The starting design was a 64-residue helical minibinder directed against bacterial Archease.

Target sequence: MKQFEYLDHTADIIVKGSGDTLAEAFAAVGEGMIALMTHDAPVARAKSKAVAVDAIDRESLLVTFLSQLLLVFEVERFVPGEITVEFSSGTSLTAQLVGELFDRDRHGQGIPVKGVSYHLLEIHDATDGHPCWVQVLLDI

Starting binder sequence: GPTREERETFHQLRTQALYAAAMRDKLPNGEARLRRAVRKVRRFGRRHPRYRPLVEKLLAEVLQ

Co-folded model of the target and the binder:
């Protein structure tokens, strides 16, 4: 007797970013998400944009920040190749985005990101001999 | 602090409202979609007082 079934499985991706500061770790994981969406294609330094986000706590701030980058990418069609983060408070930040307008032939070979998840989210300040790092699960 | 469910719900509502605002003039039903998203954000703010400042900021942004 032949049979088959499809099992529910989401092929999610965890992106981990690190740096000497938490702001650098946030920027790194943001750049990692964009690189996934563009298959790490080169991004020209043609234009600058700024975003500002607020959240209820530090975990929500990371999720809100990454979600704002997704909106910039998908709605504004802007590819932020370089990201610099500055915290305004423990629950607010601004980010400077340097990049260019999306070009399907150059930037369209990556993996679509559907959303940013709170599942398996981690934020770690620097400790003895270890840099700051964060990780986030992306729904693809 | 906030529960995981509160965080996830506000995140979804924020995303929906910002997207609706950005697409307001690009979709045939853009005004109706934005009003629906705003209504859900307002309801969330009434039920979750700790989010009120973030709800008011979001509403100010999407209704400008």
């Amino acid at each position: 007797m032949k049979q088959f079934e499809y099992l529910d499985h989401t092929a999610d991706i965890i992106v981990k970013g690190s740096g000497d500061t938490l702001a650098e770790a946030f920027a790194a994981v943001g750049e990692g998400m964009i690189a996934l969406m563009t298959h790490d294609a080169p991004v020209a330094r043609a234009k600058s944009k700024a975003v500002a986000v607020d959240a209820i706590d530090r975990e929500s701030l990371l999720v809100t920040f990454l979600s704002q980058l997704l909106l910039v990418f998908e709605v504004e069609r802007f590819v932020p190749g370089e990201i610099t983060v500055e915290f305004s408070s423990g629950t607010s930040l601004t980010a400077q985005l340097v990049g260019e307008l999306f070009d399907r032939d150059r930037h369209g070979q990556g993996i679509p990101v559907k959303g940013v998840s709170y599942h398996l989210l981690e934020i770690h300040d620097a400790t003895d001999g270890h840099p700051c790092w964060v990780q986030v699960l992306l729904d693809i | 602090g906030p529960t995981r469910e509160e965080r996830e719900t506000f995140h979804q509502l924020r995303t929906q409202a910002l997207y609706a605002a950005a697409m307001r003039d690009k979709l045939p039903n853009g005004e109706a979609r934005l009003r629906r998203a705003v209504r859900k954000v307002r309801r969330f703010g009434r039920r979750h007082p700790r989010y009120r400042p973030l709800v008011e900021k979001l509403l100010a942004e999407v209704l400008q």

All structures and outcomes described here were computed, so they are predictions of binding rather than measurements.

The binder's first helix lay along a target helix and a neighboring loop. Binder R7 formed a salt bridge with target D57, and binder R7, E8 and H11 gathered around target Y118. Further along, binder H11 and R14 hydrogen-bonded to target S67 and Q68, while binder L18 met target L71, and binder Y19 and A22 met target V75. Binder P2, together with Y51, L54 and K57 of the third helix, covered the target stretch from D54 to I56.

## Mutant 1

The binder received R to K at position 14, Y to V at position 51 and L to I at position 54. R14 had contacted target T64 and Q68, Y51 had touched I56, and L54 had rested against D54, A55 and I56. The combination was strongly disfavored by the calculation. No reliable binding pose emerged, and the loss could not be apportioned among the edits.

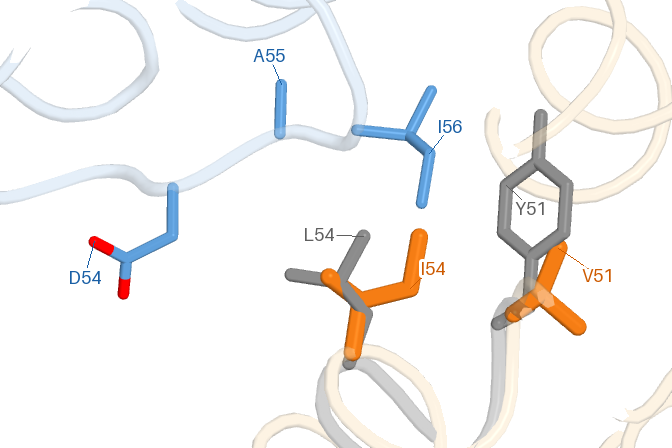
Binder edits L to I at position 54 and Y to V at position 51 are overlaid on the earlier pose near target D54, A55 and I56, with old side chains gray, new ones orange and target residues blue. Only one of the repeated predictions is pictured each time, with dashes for its possible hydrogen bonds; the description keeps to bonds found in a majority of the models.

## Mutant 2

The edit was R to E at position 36, a second-helix site with no lasting target contact. It was predicted to be helpful and was carried forward in the best design so far. E36 also stayed clear of the target, so contacts did not explain the gain. A glutamate may have eased repulsion within this arginine-rich helix.

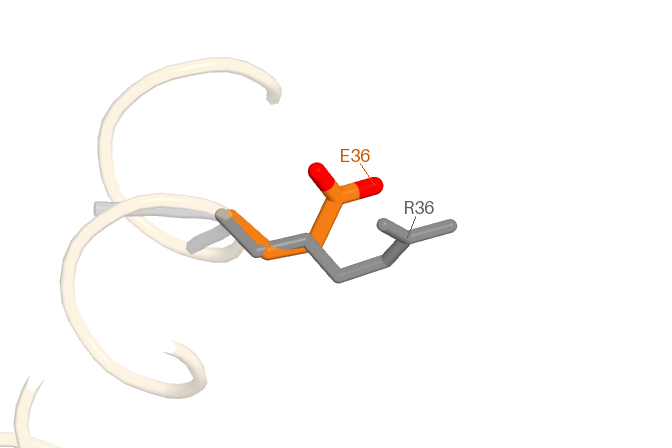
The binder edit R to E at position 36 is shown, with no target residue near enough to draw.

## Mutant 3

P to Y at position 2 altered the binder's N-terminal loop, where the proline had leaned on target I56. The edit was predicted to be very damaging, and the binder's placement became uncertain. The compact, rigid proline may have fitted where a bulky tyrosine could not.

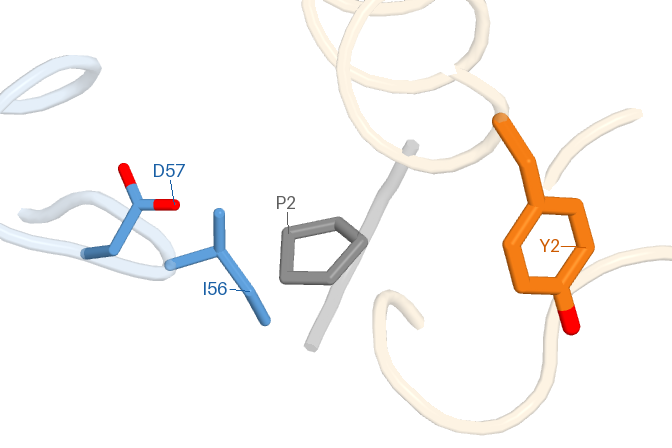
P to Y at binder position 2 is overlaid on the earlier pose beside target I56 and D57.

## Mutant 4

R to E at position 4 reversed the charge of a first-helix residue that only grazed target Y118 and H119. The modelled interaction got much weaker, with no dependable pose. A negative charge was plausibly unwelcome near a target surface carrying D57 and E59.

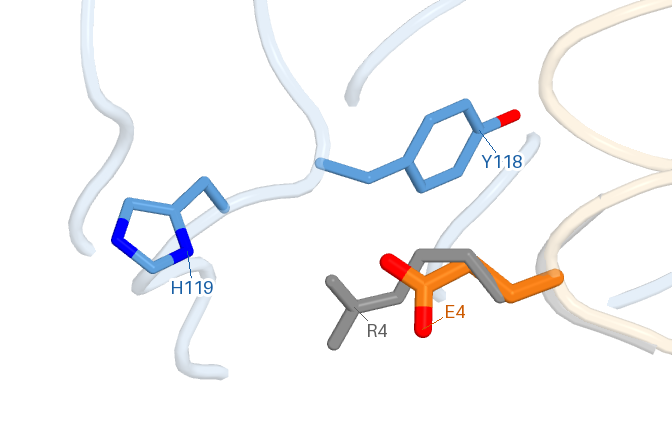
R to E at binder position 4 is shown with target Y118 and H119.

## Mutant 5

The edit was A to S at position 22, where the first-helix alanine sat against target V75. The calculation disfavored it. S22 barely reached V75, and its polar hydroxyl was probably a poorer partner for valine than alanine's methyl group.

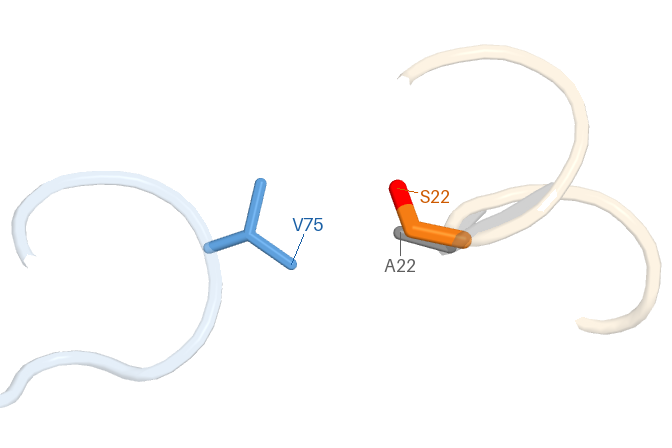
A to S at binder position 22 is shown beside target V75.

## Mutant 6

R to G at position 7 removed the side chain that paired with target D57 and lay against Y118. This was predicted to be highly harmful, leaving no well-defined complex. Glycine can supply neither the charge nor the packing, and it also tends to destabilize helices.

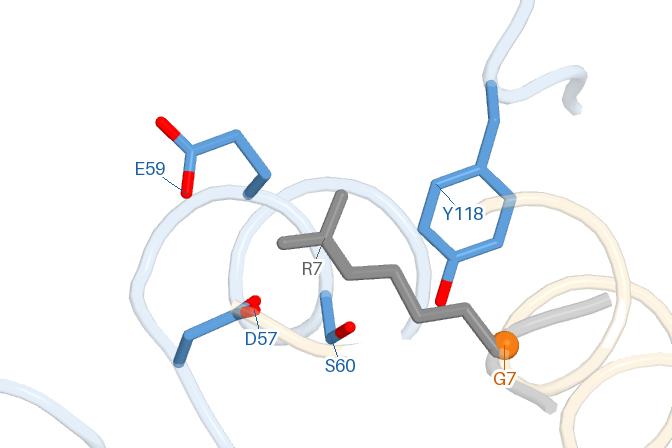
R to G at binder position 7 is shown with target D57, E59, S60 and Y118.

## Mutant 7

This mutant combined R to I at position 7, H to S at position 11 and R to Q at position 14. The original residues had bonded to target D57, S67 and Q68, respectively, and had also touched Y118, V63 and T64. The modelled interaction weakened sharply, and no pose could be trusted. Shortening so much of the helix's contact face, while removing positive charge, was a likely cause, although no edit was isolated.

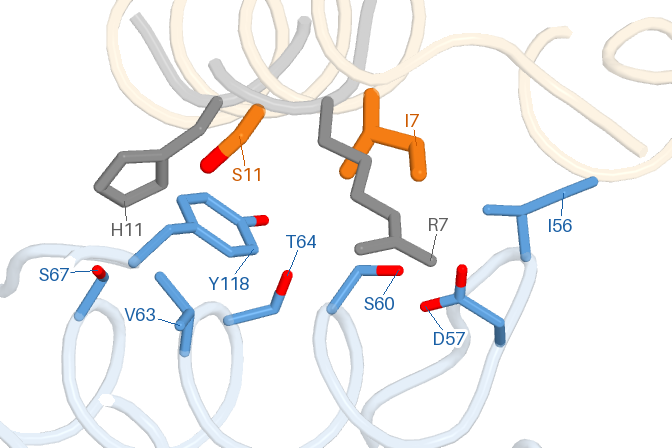
R to I at binder position 7 and H to S at position 11 are shown with target residues including D57, V63, S67 and Y118.

## Mutant 8

T to V at position 15 replaced a first-helix threonine that had no persistent target contact. The edit was predicted to be harmful. V15 only brushed target S67, and this marginal contact did not explain the decline.

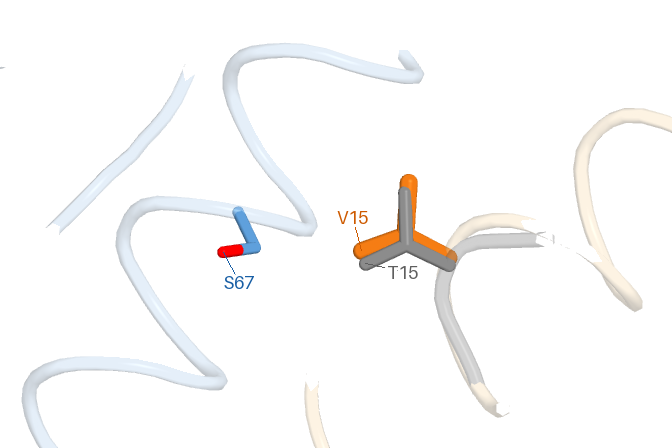
T to V at binder position 15 is shown near target S67.

## Mutant 9

The edits were R to A at position 4, R to Q at position 14 and Y to A at position 51. R4 had skimmed target Y118 and H119, R14 had engaged T64 and Q68, and Y51 had met I56. The calculation heavily disfavored the set and gave no reliable pose. Smaller side chains may have loosened several parts of the interface at once.

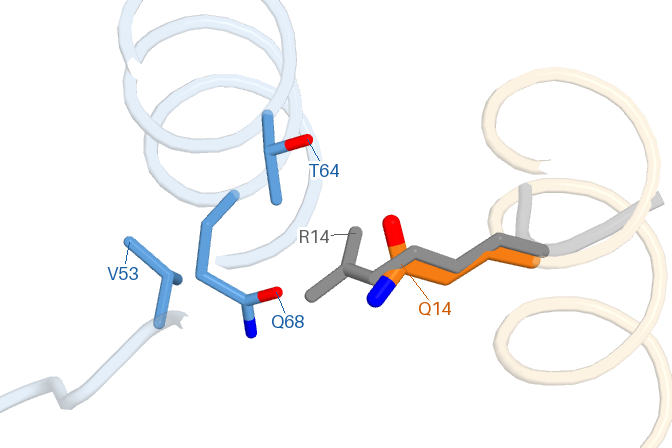
R to Q at binder position 14 is overlaid on the earlier pose near target V53, T64 and Q68.

## Mutant 10

The third helix received R to H at position 50, Y to F at position 51 and L to M at position 54. R50 had lightly touched target I56, Y51 had rested on it, and L54 had spanned D54 to I56. Together the edits were predicted to be severely damaging, and the pose became uncertain. Positions 51 and 54 stayed hydrophobic, so this patch may require a particular shape, but the edit at position 50 could equally have been responsible.

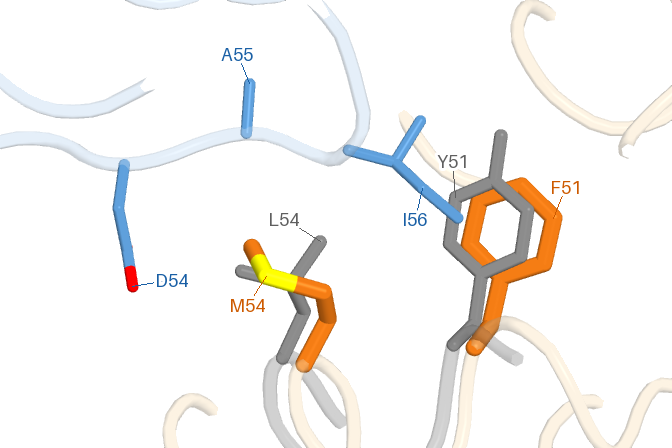
L to M at binder position 54 and Y to F at position 51 are shown with target D54, A55 and I56.

## Mutant 11

R to Q at position 4 neutralized the arginine at the fringe of target Y118 and H119. The modelled interaction became far weaker. Q4 nevertheless settled against Y118, so packing did not explain the loss. With the earlier glutamate result, this suggested that the positive charge mattered, perhaps through longer-range attraction to the target's acidic residues.

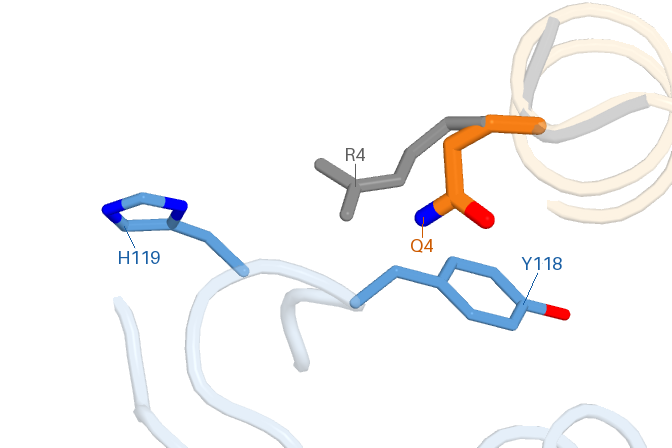
R to Q at binder position 4 is shown with target Y118 and H119.

## Mutant 12

R to K at position 14 was made alone, replacing the arginine that lay against target T64 and hydrogen-bonded to Q68. It was strongly disfavored by the calculation, with no convincing pose. Because lysine kept the charge, arginine's reach and flat, hydrogen-bonding guanidinium group probably mattered. This edit alone could have accounted for the loss in mutant 1.

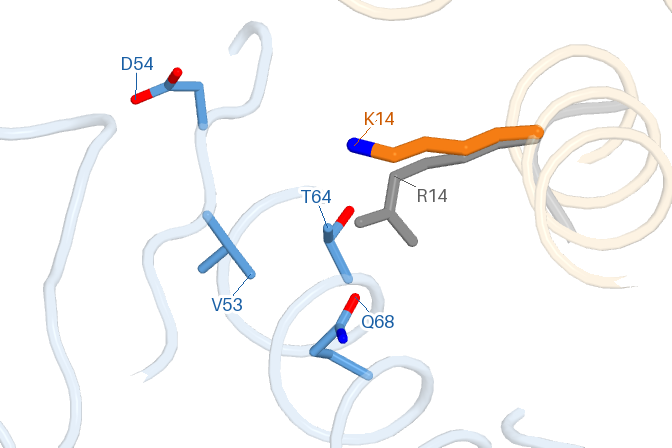
R to K at binder position 14 is shown with target V53, D54, T64 and Q68.

## Mutant 13

The edit was R to K at position 7, where arginine paired with target D57 and contacted Y118. It was predicted to be advantageous and joined E36 in the best design so far. K7 kept those contacts, added a salt bridge to target E59 and reached I56, while binder R4 settled onto Y118. The flexible lysine apparently placed its charge well between the acidic residues, with its aliphatic stem against their hydrophobic neighbors.

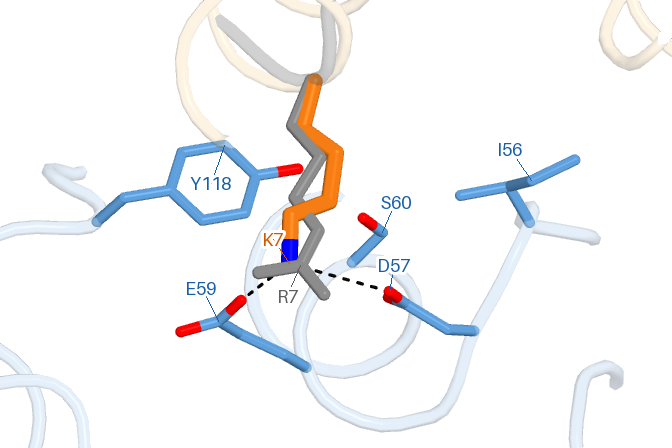
R to K at binder position 7 is shown with target I56, D57, E59, S60 and Y118.

## Mutant 14

This mutant carried H to N at position 11, T to V at position 15 and R to E at position 43. H11 had touched target V63 and Y118 and hydrogen-bonded to S67, whereas T15 and the second-helix R43 had no stable target contacts. The modelled interaction got stronger, and all three edits entered the best design so far.

N11 kept V63 and the S67 hydrogen bond but gave up Y118. V15 grazed target S67 and L71, E43 remained away from the target, and binder A22 drew back from V75. These contacts offered no clear explanation. Since V15 alone had been disfavored, the gain presumably came from the other edits or from the changed context.

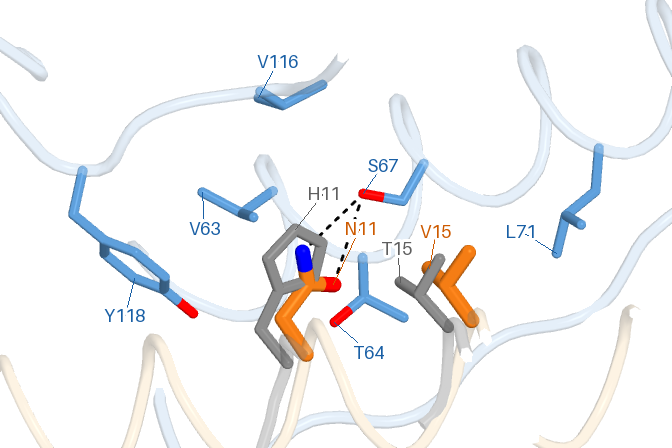
H to N at binder position 11 and T to V at position 15 are shown with target V63, T64, S67, L71, V116 and Y118.

## Mutant 15

K to V at position 7 replaced the lysine that bridged target D57 and E59 and touched I56 and Y118. The edit was predicted to be very harmful. V7 contacted target S60 and Y118 but could form no salt bridge, and binder K57 lost its packing against target D54. Binder P2 gained contact with target D57, and binder R4 and E8 hydrogen-bonded to target H119 and the Y118 backbone, respectively. These gains apparently could not replace a long, positive side chain at position 7.

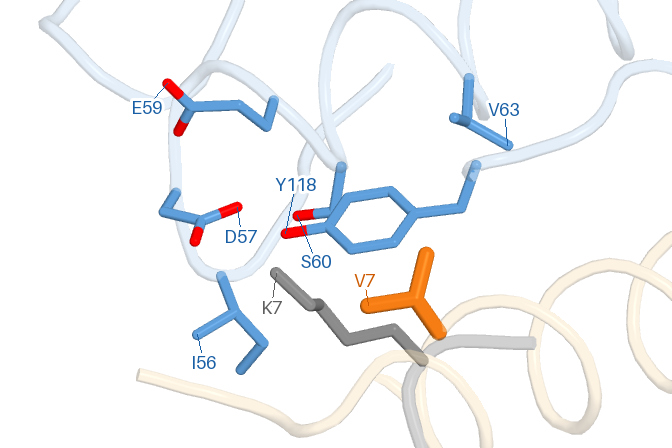
K to V at binder position 7 is shown with target residues including D57, E59, S60 and Y118.

## Mutant 16

The edit was Y to S at position 51, whose ring lay against target I56. The calculation disfavored it by a wide margin and found no dependable pose. Serine was probably too small and polar to cover the isoleucine.

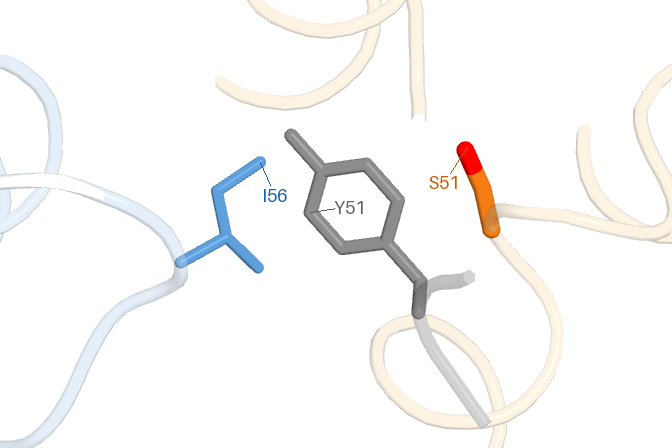
Y to S at binder position 51 is shown beside target I56.

## Mutant 17

Y to I at position 51 exchanged the same ring at target I56 for a branched aliphatic side chain. The modelled interaction got markedly weaker. I51 made no lasting target contact, binder L54 slipped from target D54 and A55, and binder R14 left T64. Binder R4 gained bonds to target E59 and the Y118 backbone, and V15 moved against L71. Hydrophobicity alone seemed insufficient, and tyrosine's reach may have helped seat the third helix.

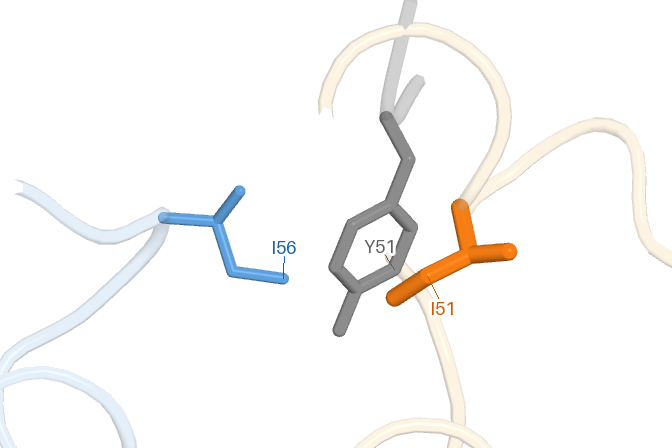
Y to I at binder position 51 is shown beside target I56.

## Mutant 18

A to M at position 22 enlarged a residue that by then only skirted target V75. The edit was predicted to be damaging. M22 contacted target V75 and E76, and binder M23 also reached V75, so the added contacts did not explain the decline. With serine also disfavored, the site may suit a small, nonpolar residue.

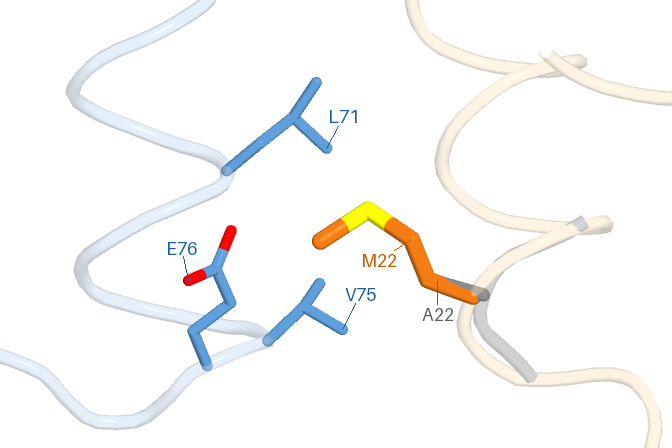
A to M at binder position 22 is shown with target L71, V75 and E76.

## The final design and the target's preferences

The best design overall was mutant 14, which carried K7, N11, V15, E36 and E43. Its modelled interaction was much stronger than that of the starting design, and its interface was predicted with confidence.

Final binder sequence: GPTREEKETFNQLRVQALYAAAMRDKLPNGEARLREAVRKVREFGRRHPRYRPLVEKLLAEVLQ

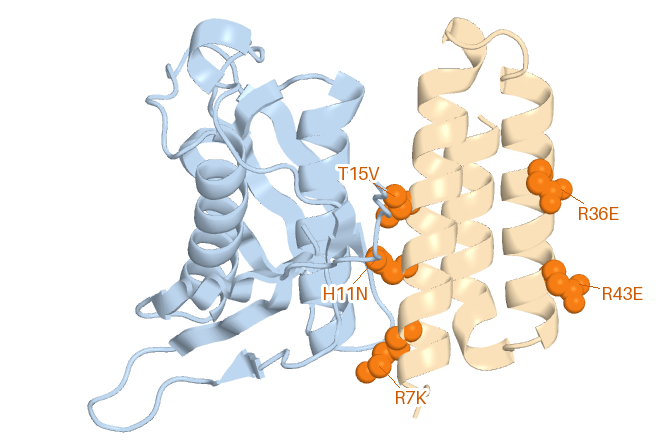
The final complex is shown with the target pale blue, the binder pale orange and side chains that differ from the start as orange spheres.

The predictions favored a long, positive side chain at binder position 7, with lysine best matching target D57 and E59. They also favored arginine at position 4, near target Y118 and H119, and specifically arginine at position 14, against T64 and Q68. At position 11, both histidine and asparagine hydrogen-bonded to target S67. Around target I56, the calculation preferred proline at binder position 2 and tyrosine at position 51.

Binder L54 and K57 at target D54, E8 at Y118, L18 at L71 and Y19 at V75 completed the interface, although none was edited alone. Away from the target, glutamate was favored at position 36, and at position 43 it was tested only in combination. The predictions argued against removing the charge at positions 4 or 7, substituting lysine at position 14, shrinking Y51, placing a bulky ring at position 2, or making A22 polar or large.